The target is the bacterial RNA-binding protein S4, possibly just one domain of it: MTITSCRIDKWLWAVRIFRTRSLAKEACTKGNVRLNATVAKASSQVKSGDKIAVKLKARSLDLVVLDVLEKRVGASSVVDYCLDVSPPKSTQTALPASRNTAIRDRGAGRPTKRDRRNIDKLRGR

The starting binder is a nanobody, numbered sequentially along its chain: QVQLVESGGGLVQAGDSLTLSCAASGRFLLRVIYGWFRQHPGKEREFVASIESLQGDTYYADSVKGRFTISRDDVKNMVYLQMNSLKPEDTAVYYCAANQEGDDETAPSEYEYWGQGTQVTVSS

Predicted complex (target, then binder):
Amino acid sequence: MTITSCRIDKWLWAVRIFRTRSLAKEACTKGNVRLNATVAKASSQVKSGDKIAVKLKARSLDLVVLDVLEKRVGASSVVDYCLDVSPPKSTQTALPASRNTAIRDRGAGRPTKRDRRNIDKLRGR
Amino acid sequence: QVQLVESGGGLVQAGDSLTLSCAASGRFLLRVIYGWFRQHPGKEREFVASIESLQGDTYYADSVKGRFTISRDDVKNMVYLQMNSLKPEDTAVYYCAANQEGDDETAPSEYEYWGQGTQVTVSS
Repeated sequence: MTITSCRIDKWLWAVRIFRTRSLAKEACTKGNVRLNATVAKASSQVKSGDKIAVKLKARSLDLVVLDVLEKRVGASSVVDYCLDVSPPKSTQTALPASRNTAIRDRGAGRPTKRDRRNIDKLRGR
Repeated sequence: QVQLVESGGGLVQAGDSLTLSCAASGRFLLRVIYGWFRQHPGKEREFVASIESLQGDTYYADSVKGRFTISRDDVKNMVYLQMNSLKPEDTAVYYCAANQEGDDETAPSEYEYWGQGTQVTVSS
């Protein structure tokens, strides 16, 4: 069965931009995701050729949808679905990282295991 | 297909600072967790610090928190470990590593790519 569209929150999670689908939904709700220059809802449908802009804490991404999918793929397969066309922005990324990342941790300073589902109450997934 | 090369190790005195660098080359995904690990003589590798490439989130082992800072330069594909207030117990071989598939920043088994290591020796 060949699908021709899928939800943007699912696509962003499936191509590993977000660790969980809930994080992808949250990014859409905050207005940090644009589909073809328009702020996207989590349920917005994407198809091949669509352009997605994502604003993240450390950088902004400009992506082209090469193909849609229904499940999260392994890291080596992402290039079949997602093309990165972002401009380079190292000076902005380096400056915030050098100033504010030294002390930032997640609670007790230990990373959460068990694939992050437990942190977000299984992140809905 | 991915290579990581550490540099910047050496012999320093207790209380000194040192910056390690990790040059990353090859094909990386957009979302990567970079980690620094260290191995004391006769011990297993232990987690030191990590940084996630998209959100910039960092984690630190309790033993280095407040003294070490991990950072990244996306354009140069460099990961850095700034080590301040070094102690003799920081003496180890330091490894840079990259994790593209896993979500556990502290588990060495989740990192697919490793550098060959750089020695840091802190004398009292």

Every structure and every verdict on binding here comes from computational prediction, not from measurement.

With L29A in the binder's CDR1, is predicted binding tightened or loosened? Tightened, by the look of it. The leucine rests against A75 in a target helix, whereas the alanine only grazes it. The pose shifts, and binder R31 loses its packing against target R16. Lost contacts do not explain a gain, though a smaller side chain may let the loop settle more comfortably. This design becomes the template, the running best on which the next edit is made.

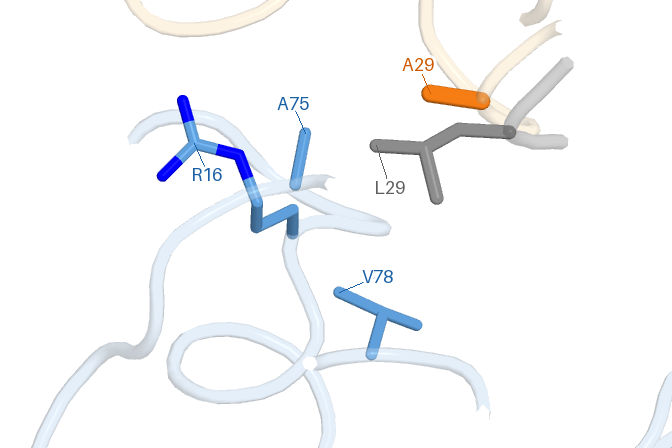
L29A near target R16, A75 and V78, with the old side chain in gray, the new one in orange and the target's residues in blue. Here and below, any dashes link polar atoms that lie close in one sampled model; the text follows the consensus of the predictions, so the two can differ.

Does D103S, in CDR3, help or harm the binder in the prediction? It harms. The aspartate lies against R19 in a target loop and forms a salt bridge with it. Serine, shorter and uncharged, finds no lasting contact, and the pose moves. Giving up a negative charge beside this arginine is the likely cost. The template keeps D103.

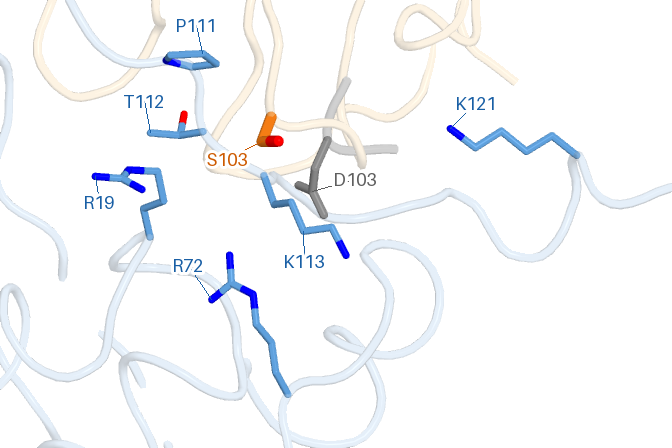
D103S, shown with target residues including R19 and R72.

After E101D, also in CDR3, is the binder predicted to bind more or less avidly? More avidly, it seems. The glutamate forms a salt bridge with target R16 and packs against G74 and A75. Aspartate gives those up but keeps two hydrogen bonds, one from its own backbone to R16 and one to the backbone of A75.

As the pose adjusts, binder L30 gains packing against target L61, and binder R31 regains it against R16. An acid shorter by one carbon may hold the same anchor while letting CDR1 sit more snugly. E101D joins the template.

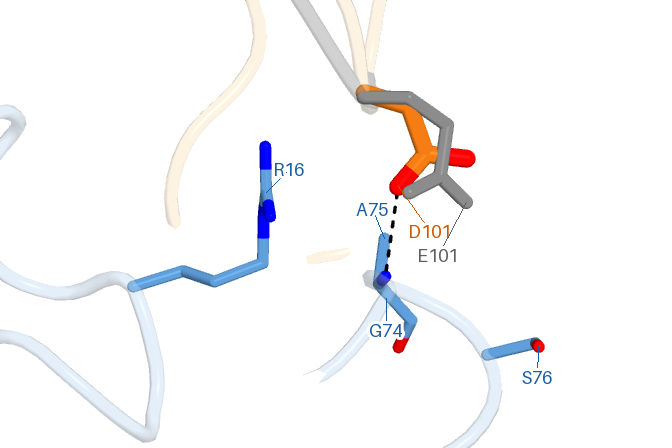
E101D beside target R16, G74, A75 and S76.

With A29L/R31E in CDR1, is the modelled grip tightened or loosened? Greatly loosened, by the look of it. In the template, A29 skims target A75, while R31 packs against target R16 and R19 despite the positive charges of R16, R19 and R72 close by. Glutamate might seem a natural match for that patch, yet the variant has no reliable docking position.

Leucine at 29 allowed a pose in the starting design, so suspicion falls on R31E, although this trial cannot separate the edits. Neither is kept.

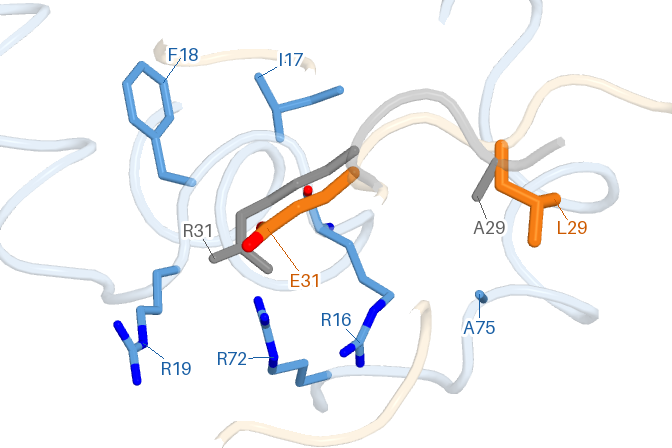
A29L/R31E with target R16, I17, F18, R19, R72 and A75.

Is R31E/Q55I, spanning CDR1 and CDR2, expected to help or harm binding? It harms, badly. Besides replacing the arginine that lies against target R16 and R19, it removes a glutamine that packs on target K57 and hydrogen-bonds to its backbone. An isoleucine side chain cannot make that bond, and no convincing complex emerges.

Both variants carrying R31E fare this way, which suggests that the arginine's packing outweighs the charge repulsion, but each carries a second edit. The template is unchanged.

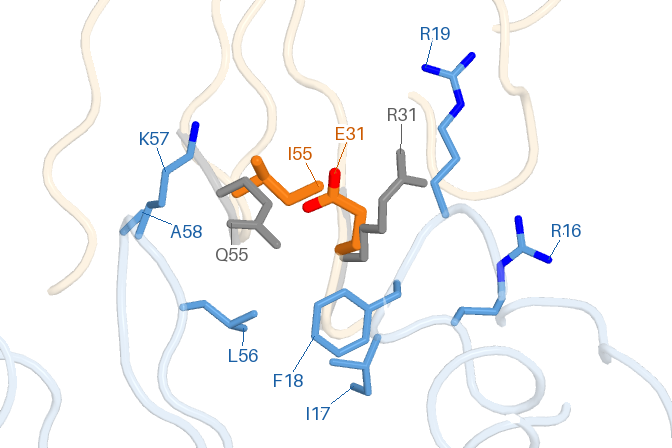
R31E/Q55I with target R16, R19, L56, K57 and A58.

After D101S in CDR3, does the modelled binder hold on more or less avidly? Far less avidly, it seems. The backbone hydrogen bond to target R16 survives, as it needs no particular side chain, but the bond to the backbone of target A75 goes and the pose shifts.

Target A75 sits in a helix, and a carboxylate is a good acceptor for exposed backbone NH groups. Serine probably lacks the reach and charge to stand in for it. D101 stays.

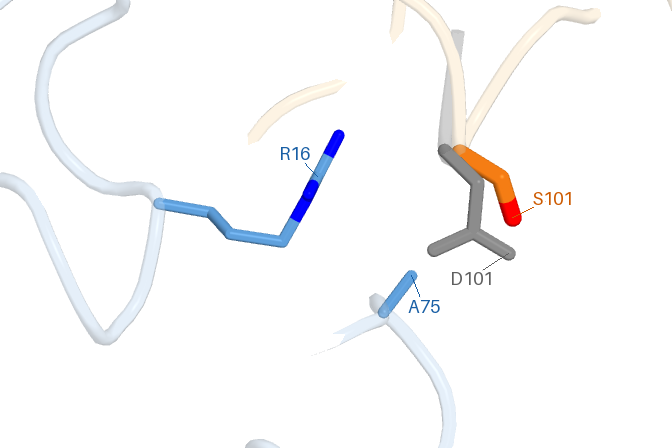
D101S beside target R16 and A75.

With L54W/D57A in CDR2, is predicted binding tightened or loosened? Sharply loosened, with no trustworthy pose left. In the template, binder L54 nestles among target I17, L56, R59 and L61 and makes a backbone-to-backbone hydrogen bond with A58. Binder D57 forms a salt bridge with target K57.

Tryptophan may be too bulky for a site that leucine fits, and alanine cannot form the salt bridge. The share of each is unknown, and both are discarded.

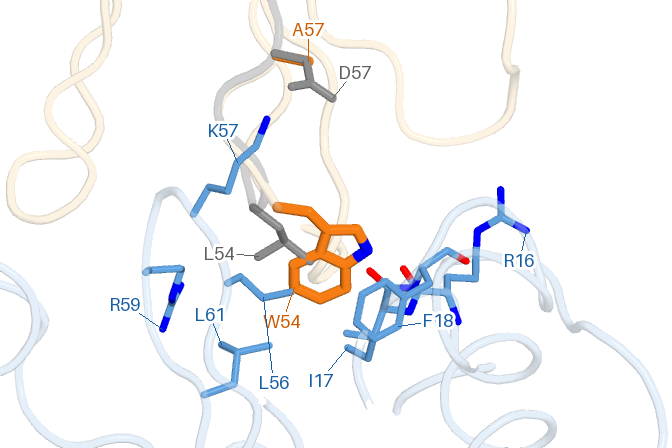
L54W/D57A with target I17, L56, K57, R59 and L61.

Does A29E/L30F, in CDR1, help or harm binding as computed? It harms, by a wide margin. Binder L30 normally packs against target I17 and the strand residues L61 and D84. Phenylalanine keeps I17 and D84 but exchanges L61 for V78 and C82. Position 29, now a glutamate, leaves target A75 and only brushes D84 and R106.

The binder has taken up a different pose. The larger ring, the new charge or both may have displaced it, and the template retains A29 and L30.

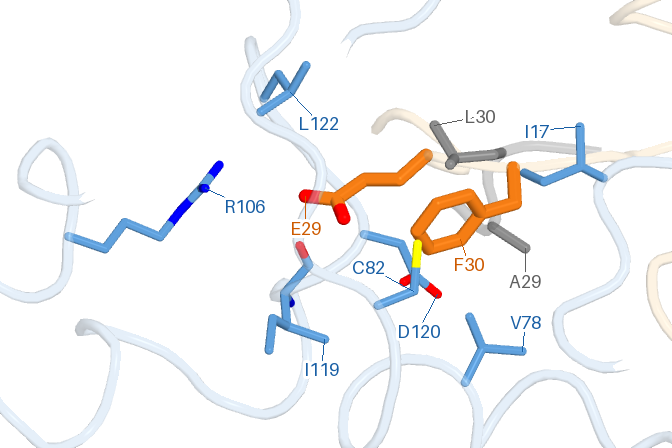
A29E/L30F with target residues including I17, V78, C82 and R106.

After L54E/D57G in CDR2, is the binder expected to bind more or less avidly? Much less avidly, it seems, and it can no longer be placed with confidence. Glutamate would bring a charge into the largely greasy site that leucine occupies between target I17, L56 and L61, where shedding water is costly. Glycine removes the salt bridge to target K57 and makes the loop more flexible. Either could contribute, and neither goes forward.

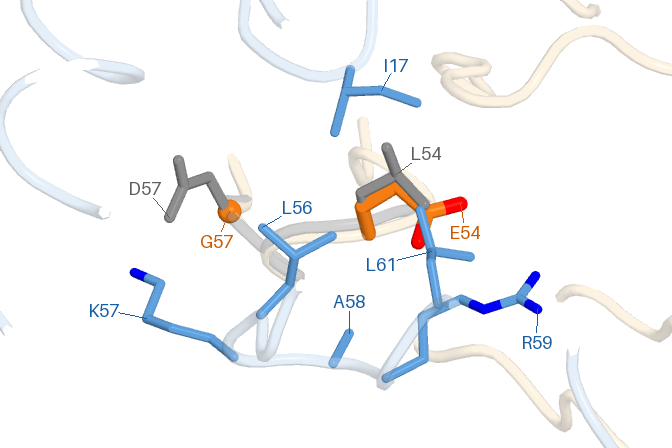
L54E/D57G with target I17, L56, K57, A58, R59 and L61.

With D103Q in CDR3, is binding in the model tightened or loosened? Considerably loosened, by the look of it. The template's aspartate holds target R19 through a salt bridge and a hydrogen bond from its own backbone. Glutamine hardly reaches R19, and the binder docks differently.

A short neutral residue and a longer one have now both done worse here, which points to the charge as the useful feature. D103 remains.

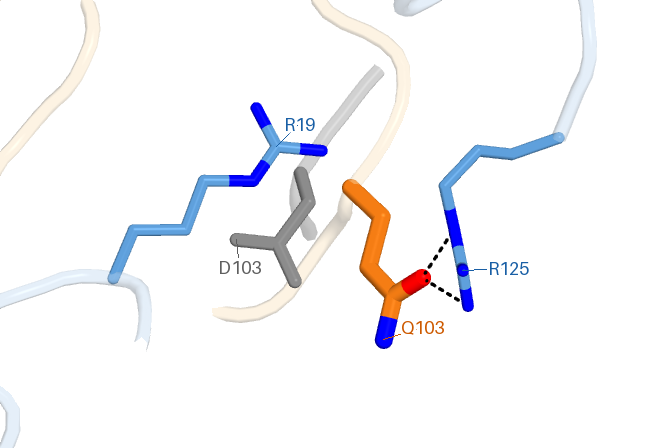
D103Q with target R19 and R125.

Is G56L, in CDR2, predicted to help or harm? It helps. Glycine has no side chain and makes only glancing contact with target A58, while leucine packs against it. The pose shifts, and binder L54 adds a backbone-to-backbone hydrogen bond with target K57.

There are losses too: binder L54 no longer packs on target R59, and target K57 loses both its backbone hydrogen bond with binder Q55 and its salt bridge with binder D57. The new nonpolar contact and backbone pairing apparently more than compensate. G56L enters the template.

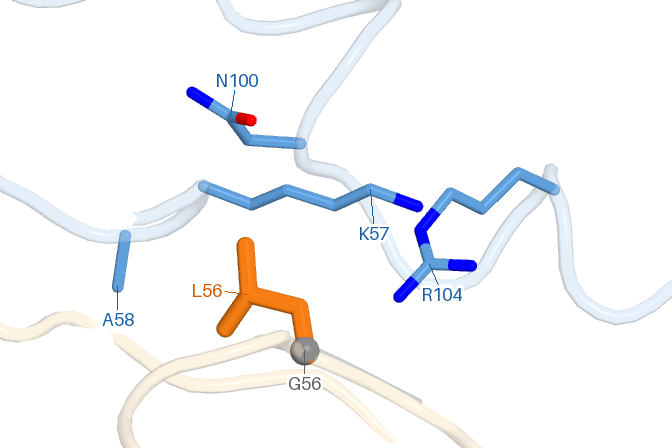
G56L with target K57, A58, N100 and R104.

After Q55T, next door in CDR2, does the binder bind more or less avidly in the prediction? Far less avidly, it seems. The glutamine in this template only lightly touches target F18, L56 and K57, and threonine is just as tentative with K57 and A58.

The clearer losses lie elsewhere. As the pose moves, binder L54 loses its backbone pairing with target K57, and framework residue D74 loses its backbone hydrogen bond to target K89. Threonine branches close to the main chain, so it may disturb the shape of the loop. Q55 is retained.

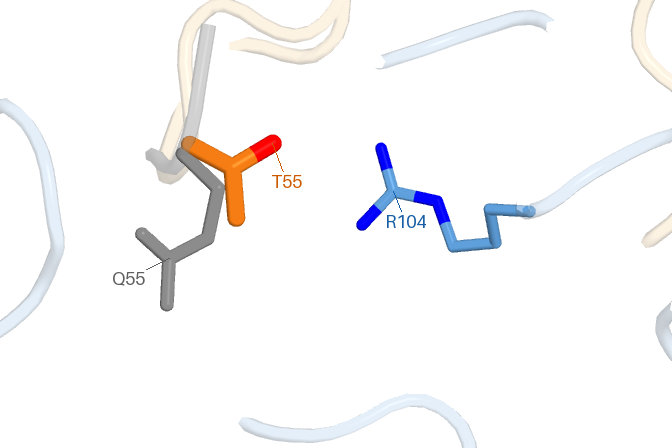
Q55T, shown with target R104.

With F28L/D57Y, in CDR1 and CDR2, is computed binding tightened or loosened? Tightened, by the look of it. Binder position 28 has no consistent target contact as either phenylalanine or leucine. Binder D57 has had none since G56L, and the tyrosine replacing it just reaches L23 in a target helix.

With a shift in pose, binder Q55 recovers its hydrogen bond to the backbone of target K57. The benefit may therefore be indirect, and it cannot be assigned to one edit. Both pass into the template.

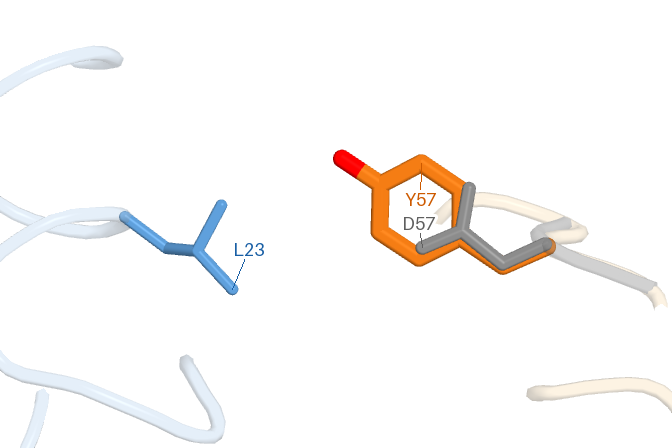
D57Y beside target L23.

Does D101K, in CDR3, help or harm the predicted binding? It harms, severely. Like serine earlier, lysine keeps the backbone hydrogen bond to target R16 and loses the bond to the backbone of A75. It also brings a positive charge to an arginine-rich surface.

In the shifted pose, binder Q100 loses its own backbone hydrogen bond to R16, and a new salt bridge between binder D103 and target R72 does not rescue the design. Position 101 appears to need an acceptor such as a carboxylate, and the template keeps its aspartate.

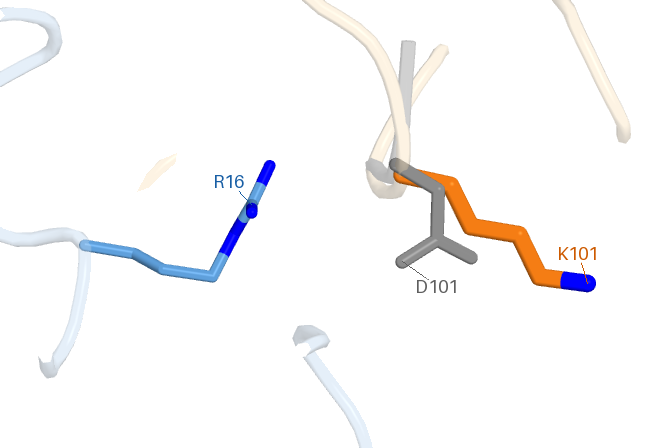
D101K beside target R16.

After L54Q/D103Y, in CDR2 and CDR3, is the binder modelled as binding more or less avidly? Much less avidly, it seems, with no credible pose. Binder L54 packs among target I17, L56 and L61 and pairs its backbone with K57 and A58, so glutamine would put a polar amide into a nonpolar site.

Binder D103 by now only skirts target R19 and R72, but tyrosine still removes a negative charge near them. The two effects cannot be told apart, and both edits are dropped.

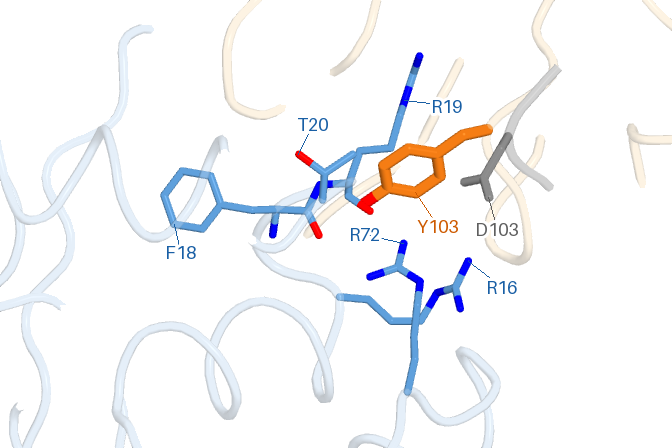
D103Y with target R16, F18, R19, T20 and R72.

With E105W in CDR3, is the expected binding tightened or loosened? Loosened, by the look of it. The glutamate forms a salt bridge with target R19, and tryptophan, for all its surface, finds no steady partner. The pose shifts and binder D101 picks up a salt bridge with target R16, but that seems not to repay the loss. E105 stays in the template.

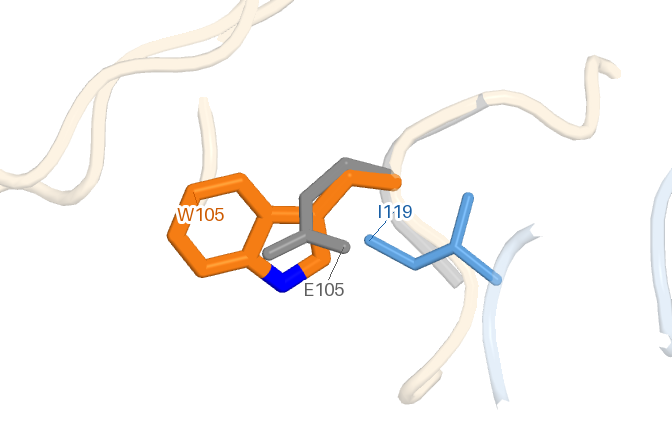
E105W, shown with target I119.

Is L30E/Q100D, in CDR1 and CDR3, predicted to help or harm? It harms greatly, leaving no dependable model of the complex. Glutamate at 30 would replace leucine's packing against target I17, L61 and D84 with a charge next to two hydrophobic residues and another acid.

Binder Q100 bonds to target R16 through its backbone, which aspartate could in principle also do. That makes L30E the likelier cause, though it is not tested alone. Neither edit is adopted.

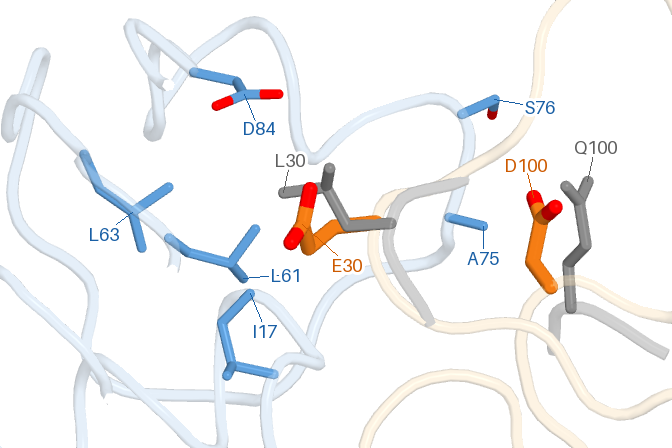
L30E/Q100D with target I17, L61, L63, A75, S76 and D84.

The best design overall is the template carrying F28L/L29A/G56L/D57Y/E101D. Its interface is modelled with confidence, and it is predicted to bind far better than the starting nanobody. Its sequence is: QVQLVESGGGLVQAGDSLTLSCAASGRLALRVIYGWFRQHPGKEREFVASIESLQLYTYYADSVKGRFTISRDDVKNMVYLQMNSLKPEDTAVYYCAANQDGDDETAPSEYEYWGQGTQVTVSS

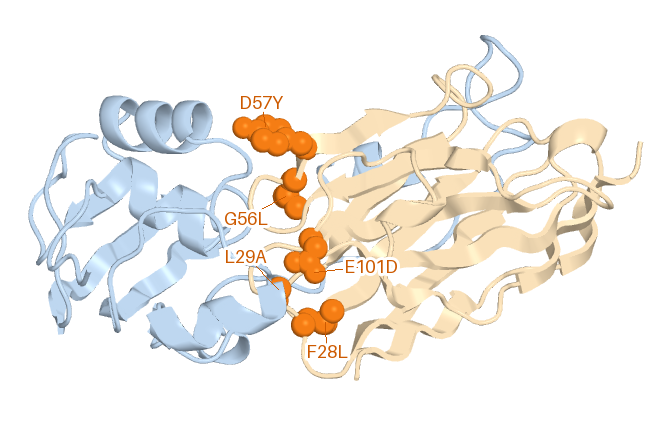
The whole final complex, with the target in pale blue, the binder in pale orange and the side chains that differ from the start as orange spheres.

Against this target, the predictions favor leucines at binder positions 30 and 54, covering the nonpolar patch around target I17 and L61. Variants with aromatic, acidic or polar replacements there all do much worse, though always alongside a second edit. Beside them, CDR2 does best with L54 pairing its backbone with target K57 and A58, Q55 bonding to the backbone of K57, and a leucine at 56 packing on both residues. The salt bridge from binder position 57 appears dispensable, and the small alanine is preferred to leucine at 29.

Around target R16 and R19, the predictions favor an acidic CDR3: the short aspartate at 101 to bond to the backbone of target A75, an aspartate at 103 even though its final contact is faint, and a glutamate at 105 to pair with R19. The backbones of binder Q100 and D101 hold target R16, and framework D74 adds a salt bridge to target K89.

The models argue against neutralizing or reversing those CDR3 acids, against threonine at 55, and against extra bulk or charge at the two central leucines. They also caution against matching charges by rote, since binder R31 packs against the target's arginines in the best design and both variants that make it a glutamate lose their pose.